# Mutational Analysis of a Minibinder Against a Bosea DUF2927 Protein

The target is a DUF2927 domain-containing protein from Bosea, and the sequence used may represent just one domain of it.

Target sequence: MRKTDFLSVFLLVVALTGYQSALPAKASEPTLEQTAELYYRAWLNYDRASAARLNKKLRPESEGRDYIDMTMFNDPIAWQLKRMARLSVRTDPSGRELKRLMARLIVESSRRVRCTAVGSEPADGRFNATVKLDCLVPDAVAELTQVKRSEEADMINPTPRLLRSVIDAYARAPLTRRIATEMDLTAGPAKERWMPSQYRTGVDLVTGALIGQIKESGLGR

The site is largely helical, with several adjoining loops. The binder has 63 residues, arranged as two helices joined by a loop, and begins without a reliably placed binding mode.

Starting binder: MDDKERRKEFLKEMESILKSLIKYFSELSSSDDSSFFELFNLLRQLYFFKYLFEVVFSIVKKK

Backbone model:
């Protein structure tokens, strides 16, 4: 009984050790496709966990510093507003409200976007790659059409109300508009980690798909 | 202040903010220390503000 018990315990320990070793390695090393998804979640969804995971991988590429400013993820609207606060209109209550609503629109319009990598195309020399993503964005055209009808009826202080209504339209809209994007990635200076190419991230296509709905709804025409 | 003048003042404020954003983007894009992440975020700000400015401009000019 003791020898049989010892062999059984030894085999169990070996199996558990092997299993545990495999899990941490997979969780800590994002694939090329997962890397593109992490960038999109950080940029569009303001996802702190995604940004932190990217920074952990990118510190060697950035001389031990964080590549992504983590203060953005504490309060994304306040961060956007702080960037706008360099504007000369800080003394006008109307201008301050406009900046706050713009910051809120930028954050809220993209917060719900969901993008999934669907393929990748490694480039020659393993230093360049393209990731293809499918994205679901809010389809707010019906809601924005309602904003247009309300705006035409409302003659008092329409622009702050307009911005609040547009924000609400994107927040309520069903997540049913599909777009295809591509993100170009390059090996960083240390050639160990994937970094966004400055030429094509695809995030502009997502932003364009959101903004283009204002034109599709006829709002402002 | 009547509604037409209020709209004109709001449009003037939006135009001033847009000019300031363009200047800030120019300063960031020429900086050696700009993070690529921050530049793309600022481009999103410019893109949204430009389109909303055009919407507000159209509303003000119709009246």
């Amino acid at each position: 009984m003791r020898k049989t018990d010892f062999l059984s315990v030894f085999l169990l320990v070996v199996a558990l050790t092997g299993y545990q070793s495999a899990l941490p390695a997979k969780a800590s090393e994002p694939t090329l496709e997962q890397t593109a998804e992490l960038y999109y979640r950080a940029w569009l969804n303001y996802d702190r966990a995604s940004a932190a995971r990217l920074n952990k991988k990118l510190r060697p590429e950035s001389e031990g510093r964080d590549y992504i400013d983590m203060t953005m993820f504490n309060d994304p609207i306040a961060w956007q507003l702080k960037r706008m606060a360099r504007l000369s209109v800080r003394t006008d209550p109307s201008g301050r409200e406009l900046k706050r609503l713009m910051a809120r629109l930028i954050v809220e319009s993209s917060r719900r976007v969901r993008c999934t990598a669907v393929g990748s195309e490694p480039a020659d020399g393993r230093f360049n790659a393209t990731v293809k993503l499918d994205c679901l964005v809010p389809d707010a055209v019906a809601e924005l059409t309602q904003v247009k009808r309300s705006e035409e009826a409302d003659m008092i202080n329409p622009t702050p109300r307009l911005l609040r209504s547009v924000i609400d339209a994107y927040a309520r809209a069903p997540l049913t508009r599909r777009i295809a994007t591509e993100m170009d990635l390059t090996a960083g200076p240390a050639k160990e980690r994937w970094m966004p190419s400055q030429y094509r991230t695809g995030v502009d296509l997502v932003t364009g798909a959101l903004i283009g709905q204002i034109k599709e709804s006829g709002l402002g025409r | 202040m009547d509604d037409k003048e209020r709209r004109k003042e709001f449009l003037k404020e939006m135009e001033s903010i847009l000019k300031s954003l363009i200047k800030y983007f120019s300063e960031l894009s020429s900086s050696d220390d700009s993070s690529f992440f921050e530049l793309f975020n600022l481009l999103r700000q410019l893109y949204f503000f430009k389109y909303l400015f055009e919407v507000v401009f159209s509303i003000v000019k119709k009246k």

Nothing here is measured, since all structures and effects come from a structure prediction model. Each variant mutates the incumbent, the best binder so far, and is compared with it.

## D3E/F10Y/E27Q/E38L

For the D3E/F10Y/E27Q/E38L variant, predicted affinity declines. Three mutations lie in the first helix, while E38L removes a charge from the second. Neither design docks convincingly, so contacts cannot explain the decline, and the starting binder stays.

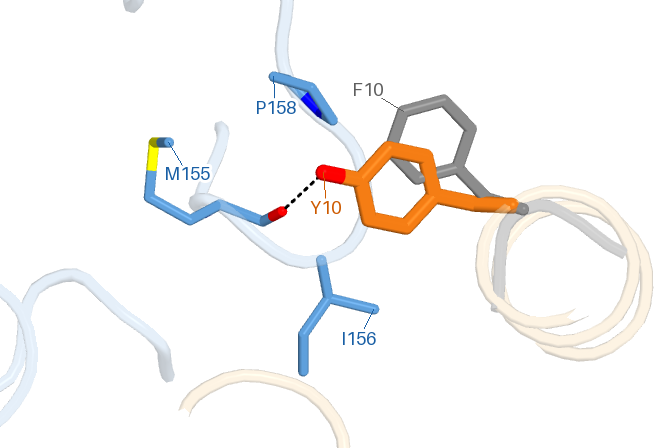
F10Y near target Met155, Ile156 and Pro158, with the old binder laid onto the new pose, the old side chain gray, the new one orange and target residues blue. Here and below, any dashes link polar atoms that lie close in one sampled model; the discussion ignores those that don't recur across predictions.

## S20A/V56I

Against the target, the S20A/V56I form is predicted to outperform the incumbent, and replaces it. A defined pose emerges, with binder Ala20 resting on target Leu87 and binder Ile56 grazing target Thr159 and Leu162. Alanine favors helices more than serine does and suits a nonpolar neighbor, although either mutation could be responsible.

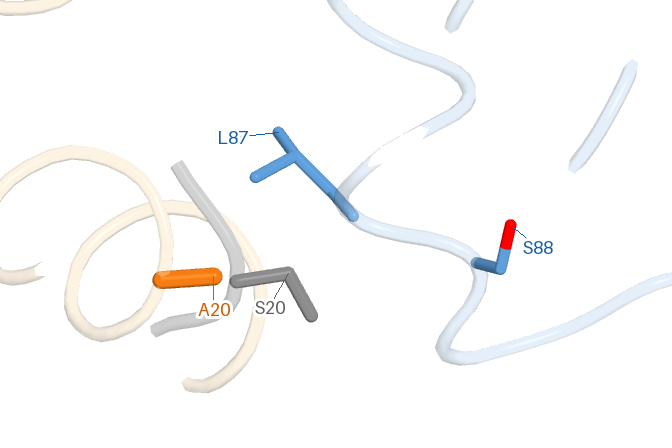
S20A with target Leu87 and Ser88.

## R6N/R7Y/S34K/Q45N

R6N/R7Y/S34K/Q45N, when placed in the incumbent, shifts modelled binding favorably and is carried forward. Where binder Arg7 only brushed target Ile156, tyrosine packs against target Thr159 and hydrogen-bonds to the Asn157 backbone, plausibly anchoring the first helix. Binder Asn45 preserves glutamine's hydrogen bond to target Gln80 and its packing on Ile106, while positions 6 and 34 make no lasting contact. The gain comes despite binder Arg44 losing hydrogen bonds to target Ile106 and Ser110.

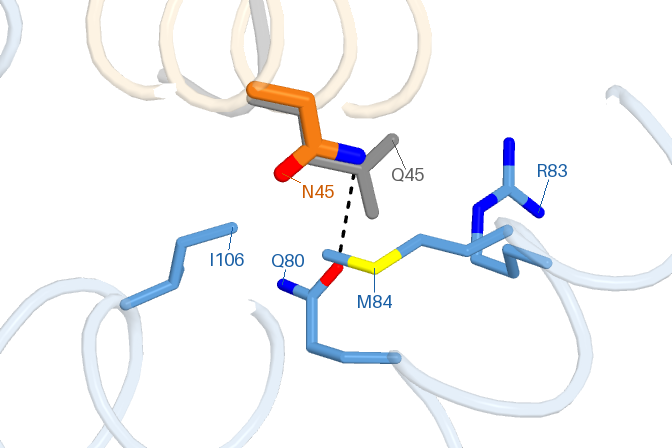
Q45N with target Gln80, Arg83, Met84 and Ile106.

## D3G/E13I/M14Q/K62R

Under D3G/E13I/M14Q/K62R, predicted affinity drops sharply, and the variant is discarded. Binder Glu13 had formed salt bridges with target Arg90 and Lys99, and binder Met14 lay against target Leu98. Removing that charge while making its greasy neighbor polar may explain why the pose is lost, but the changes at the helix ends cannot be excluded.

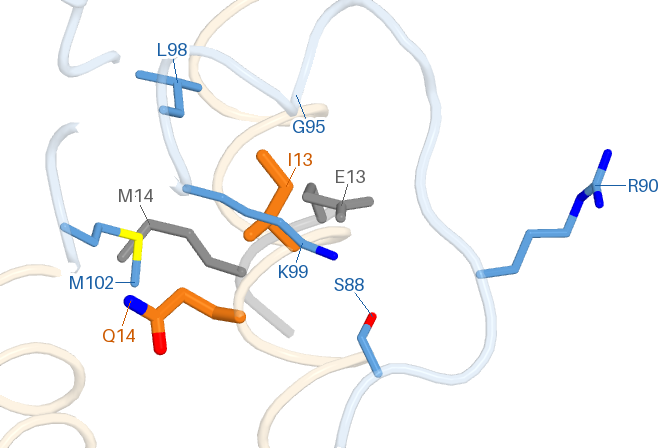
E13I and M14Q with target Ser88, Arg90, Leu98 and Lys99.

## E13V/E38W

For the E13V/E38W variant, computed affinity falls steeply, and no dependable pose remains. Both mutations remove acids that paired with the target: Glu13 with its Arg90 and Lys99, and Glu38 with its Arg83. The combined loss, or tryptophan's bulk, could be the cause. The incumbent stands.

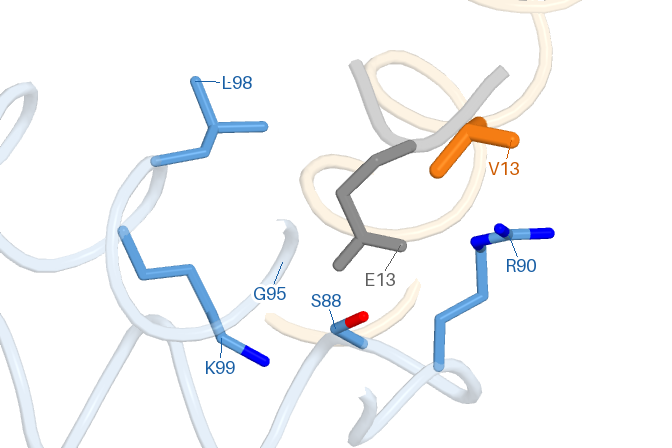
E13V laid onto the earlier pose, with target Ser88, Arg90 and Lys99.

## D3A/F37Y/L39S/F49K

The D3A/F37Y/L39S/F49K form is predicted to perform far worse than the incumbent and is dropped. Its placement becomes uncertain. In the second helix, Phe37 had packed on target Trp43, Met72 and Trp79, Leu39 on target Tyr199, and Phe49 on target Met84 and Met102. All three become more polar, and lysine's charge seems especially ill suited to the methionines.

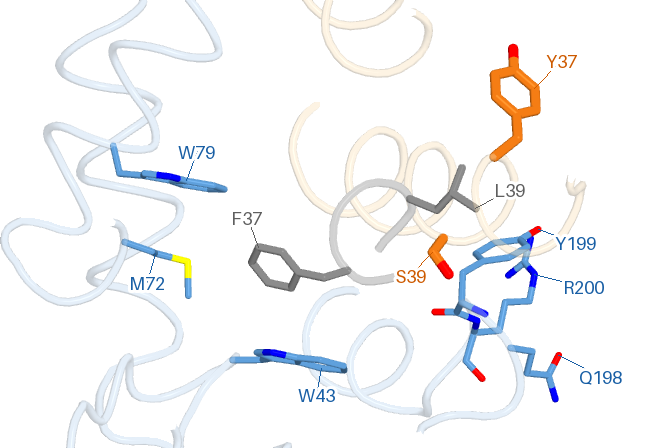
F37Y and L39S laid onto the earlier pose, with target Trp43, Met72, Trp79 and Tyr199.

## F48L/V55S

F48L/V55S shifts modelled binding strongly for the worse and is rejected. Binder Phe48 had spanned target Leu105, Ile106, Ser109, Thr207 and Ile211, while binder Val55 touched target Leu219. Leucine is smaller and serine polar, so weaker hydrophobic packing probably underlies the failure to dock reliably.

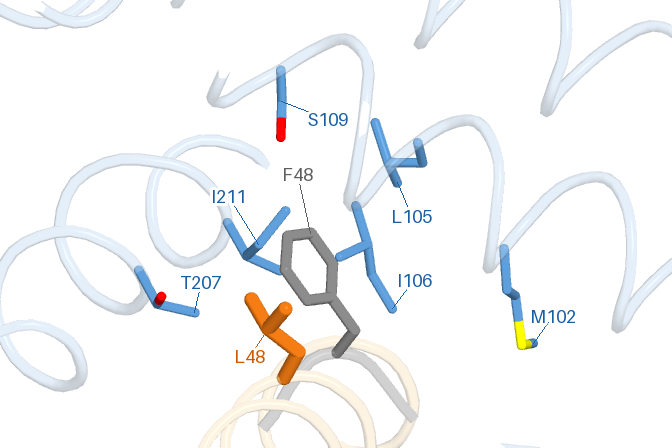
F48L with target Leu105, Ile106, Thr207 and Ile211.

## Y24E/L52I

Under Y24E/L52I, predicted affinity rises greatly, giving a new incumbent. Binder Tyr24 scarcely reached target Arg83, whereas glutamate forms a salt bridge with it. Binder Ile52 keeps leucine's partners, target Met102, Leu105 and Leu163, and binder Met14 now also reaches Met102. The charge pair is the most visible explanation, though isoleucine's shape may contribute.

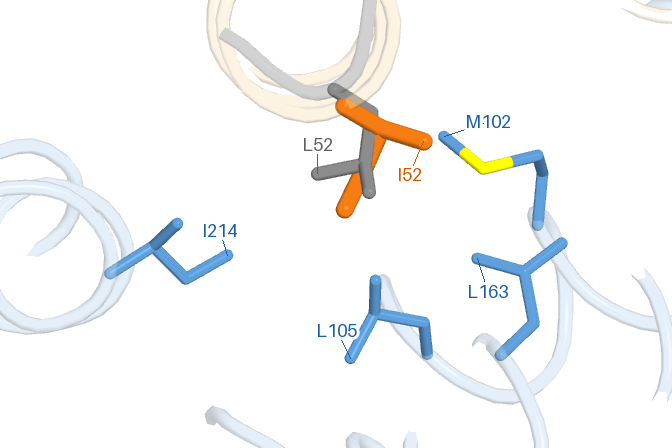
L52I with target Met102, Leu105, Leu163 and Ile214.

## E13I/F40Q/R44K/S58N

For the E13I/F40Q/R44K/S58N variant, predicted affinity holds roughly steady, so the incumbent is retained. Binder Ile13 gives up glutamate's salt bridges but still packs on target Arg90 and Leu98, showing that the acid is dispensable in this combination. Binder Gln40 keeps target Trp43 but loses Val203. Binder Lys44 retains arginine's hydrogen bonds and adds one to target Ser110, perhaps offsetting the losses, while position 58 stays on target Gly220.

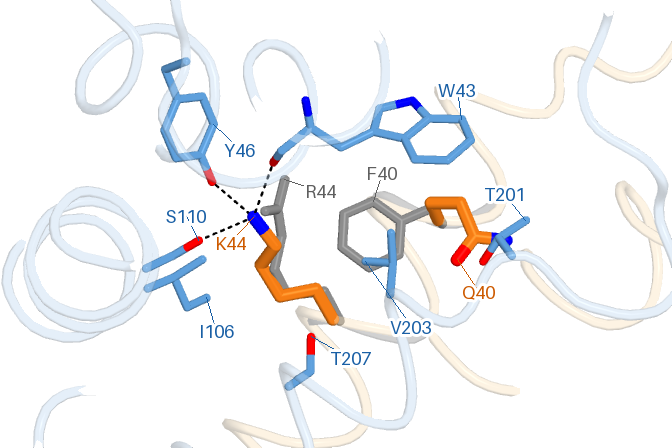
R44K and F40Q with target Trp43, Tyr46, Ser110 and Val203.

## D32G/Y51T

The D32G/Y51T form is predicted to perform on a par with the incumbent and is not adopted. Binder position 32, in the loop, makes no persistent contact either way. Binder Thr51 holds on to target Ile211 and exchanges Gly212 for Ile214, suggesting that this position does not require a ring.

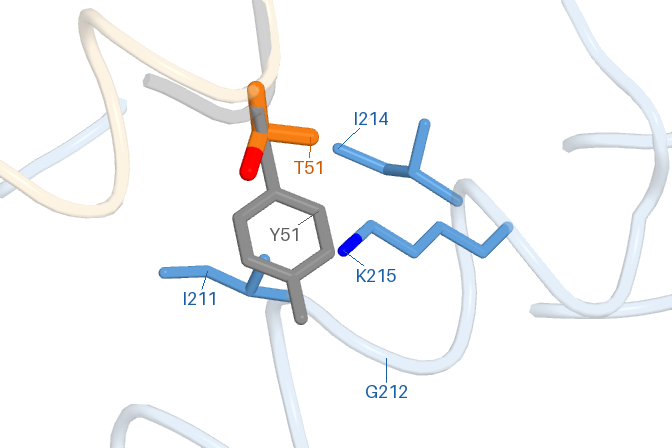
Y51T with target Ile211, Gly212, Ile214 and Lys215.

## N41V/F57D

N41V/F57D moves modelled binding far in the unfavorable direction and is set aside. Binder Val41 adds target Met72 to asparagine's contact with Trp79, while nearby binder Phe36 and Phe40 lose target Ser197 and Val203, respectively. These shifts hardly explain the drop. Position 57 has no stable target contact, but aspartate, a poor helix former, might destabilize the binder itself.

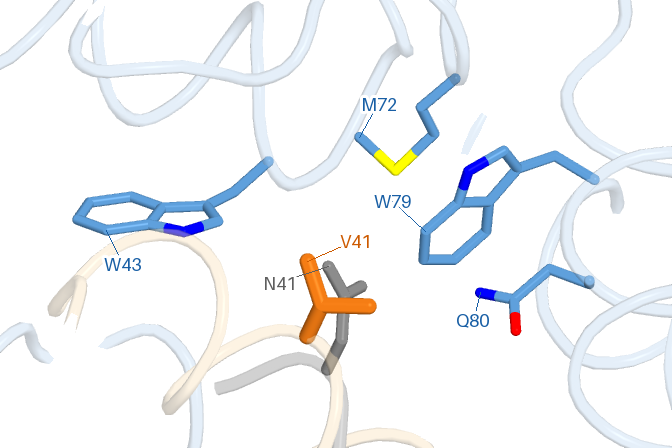
N41V with target Trp43, Met72, Trp79 and Gln80.

## F40Y/I59K

Under F40Y/I59K, computed affinity goes down substantially, and the incumbent stays. Binder Tyr40 keeps phenylalanine's partners, target Trp43 and Val203. Binder position 59 leaves target Glu151 for Met155 and Arg221, a potentially repulsive neighbor for lysine. The pose also shifts, detaching binder Tyr7 from target Asn157, so the cost may be spread across the interface.

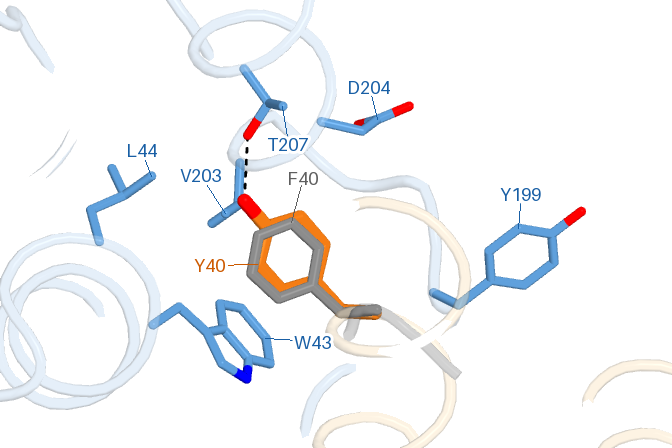
F40Y with target Trp43, Tyr199, Val203 and Asp204.

## E24R/E38K/Y47F/Y51F

For the E24R/E38K/Y47F/Y51F variant, predicted affinity declines severely, and it is discarded. Binder Glu24 and Glu38 both paired with target Arg83, so reversing their charges probably repels it and unsettles the pose. The tyrosine mutations, beside target Thr207 and Ile211, remove only hydroxyls and seem less likely causes.

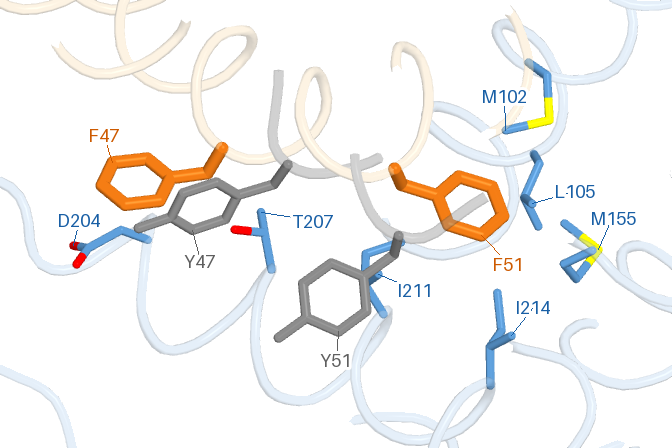
Y51F and Y47F with target Asp204, Thr207, Ile211 and Ile214.

## K34T/F49Y/I52M/K63R

The K34T/F49Y/I52M/K63R form is predicted to fare much worse than the incumbent and is not kept. Binder Met52 retains target Met102 but trades Leu105 and Leu163 for Ile211. Binder Tyr49 brings a hydroxyl to target Met84 and Met102, and position 34 remains uninvolved. Poorer hydrophobic fit may outweigh the new salt bridge from binder Arg63 to target Asp154.

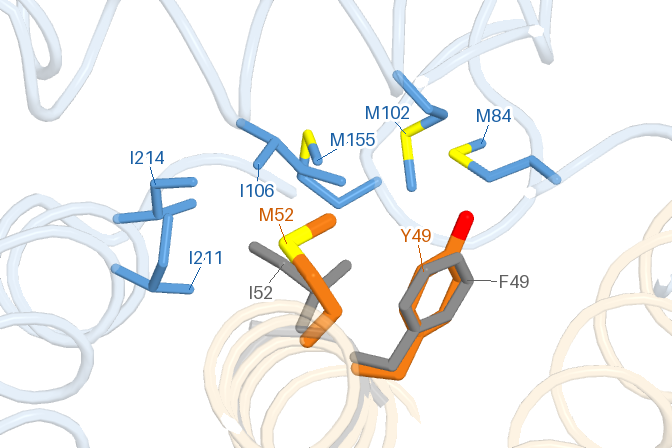
I52M and F49Y with target Met84, Met102 and Ile211, the old binder laid onto the new pose.

## F37T/L42F

F37T/L42F shifts modelled binding heavily for the worse, leaving the incumbent in place. Binder Phe37 had packed against target Trp43, Ile68 and Met72, whereas threonine offers only a hydrogen bond to Trp43. Binder position 42 merely moves its glancing contact from target Arg83 to Arg86, so the lost aromatic packing is the likelier cause.

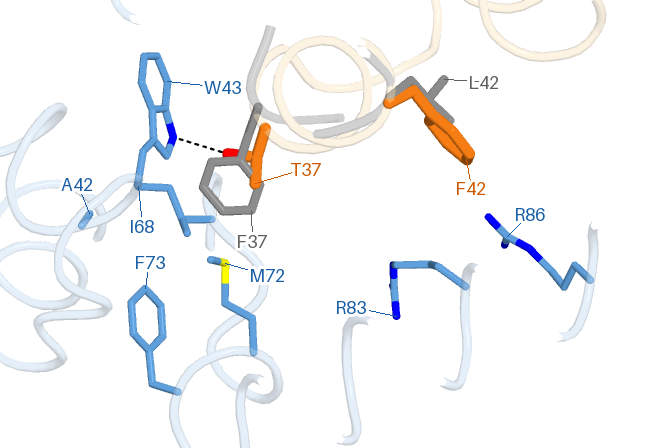
F37T and L42F with target Trp43, Ile68, Met72, Arg83 and Arg86.

## F10A/S16K/F40G/Y47I

Under F10A/S16K/F40G/Y47I, predicted affinity goes up, and the variant becomes the incumbent. Binder Ala10 keeps target Thr159 but relinquishes Ser94, Leu98 and Pro160, while binder Gly40 and Ile47 touch the target only lightly. Binder Lys16 packs on target Ser88, where serine had skimmed Leu87. Binder Asn6 now meets target Pro158 and hydrogen-bonds to the Thr159 backbone. Smaller side chains may let the helices seat better, though no mutation is isolated.

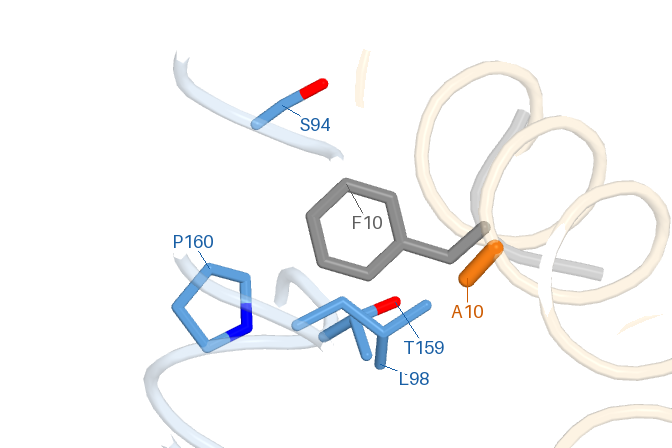
F10A with target Ser94, Leu98, Thr159 and Pro160.

## Y7F/N41D

For the Y7F/N41D variant, predicted affinity falls markedly, and it is rejected. Binder Phe7 keeps tyrosine's packing but loses its hydrogen bond to target Asn157, and binder Asn6 loses contacts with the same loop. Binder Asp41 exchanges a hydrogen bond to target Trp43 for one to Gln80 and a salt bridge with Arg83. A loosened loop contact or a poorly accommodated charge could be responsible.

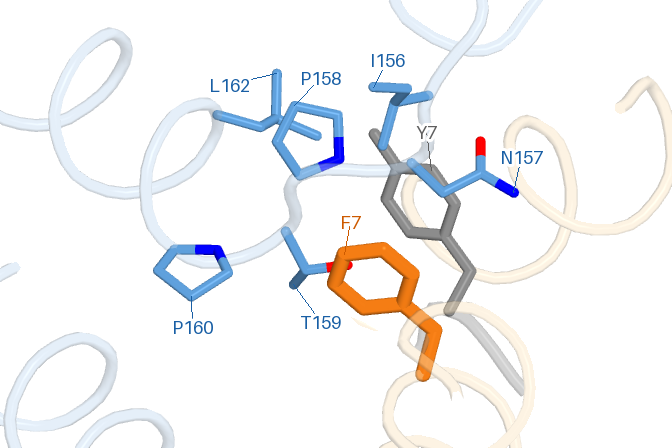
Y7F with target Asn157, Pro158 and Thr159.

## The final design

The best design combines S20A/V56I, R6N/R7Y/S34K/Q45N, Y24E/L52I and F10A/S16K/F40G/Y47I. It is predicted to bind far better than the starting binder, with a confidently modelled interface.

Final binder: MDDKENYKEALKEMEKILKALIKEFSELSSSDDKSFFELGNLLRNLIFFKYIFEVIFSIVKKK

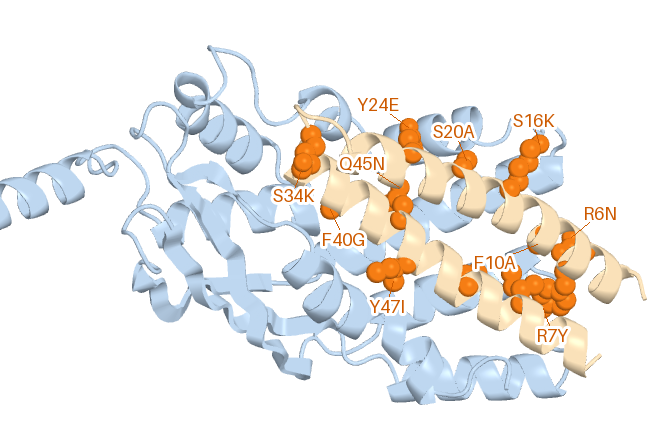
The final complex, with the target pale blue, the binder pale orange and side chains that differ from the start as orange spheres.

## What the target asks of a binder

Because mutations come in groups, preferences at single positions remain inferences. The predictions favor a hydrophobic second helix: Phe37 against target Trp43, Ile68 and Met72; Phe48 against target Leu105, Ile106 and Ile211; Phe49 against target Met84 and Met102; and Ile52 against target Met102, Leu105 and Leu163. On the first helix, they favor nonpolar Met14 by target Leu98 and Ala20 by target Leu87.

Around this core, the predictions favor hydrogen bonds from binder Asn6 and Tyr7 to the target's Asn157–Thr159 loop, and from binder Asn41, Arg44 and Asn45 to target Trp43, Tyr46 and Gln80, respectively. Acids at binder positions 24 and 38 suit the region around target Arg83, although only Glu38 keeps that salt bridge in the final model. The binder's terminal lysines complement target Glu151 and Asp154.

Binder positions 13 and 51 can accept other chemistry, and positions 10 and 40 can be small. The predictions argue against shrinking the core phenylalanines or making them polar, placing positive charge beside target Arg83, and accepting a new salt bridge at the expense of established packing.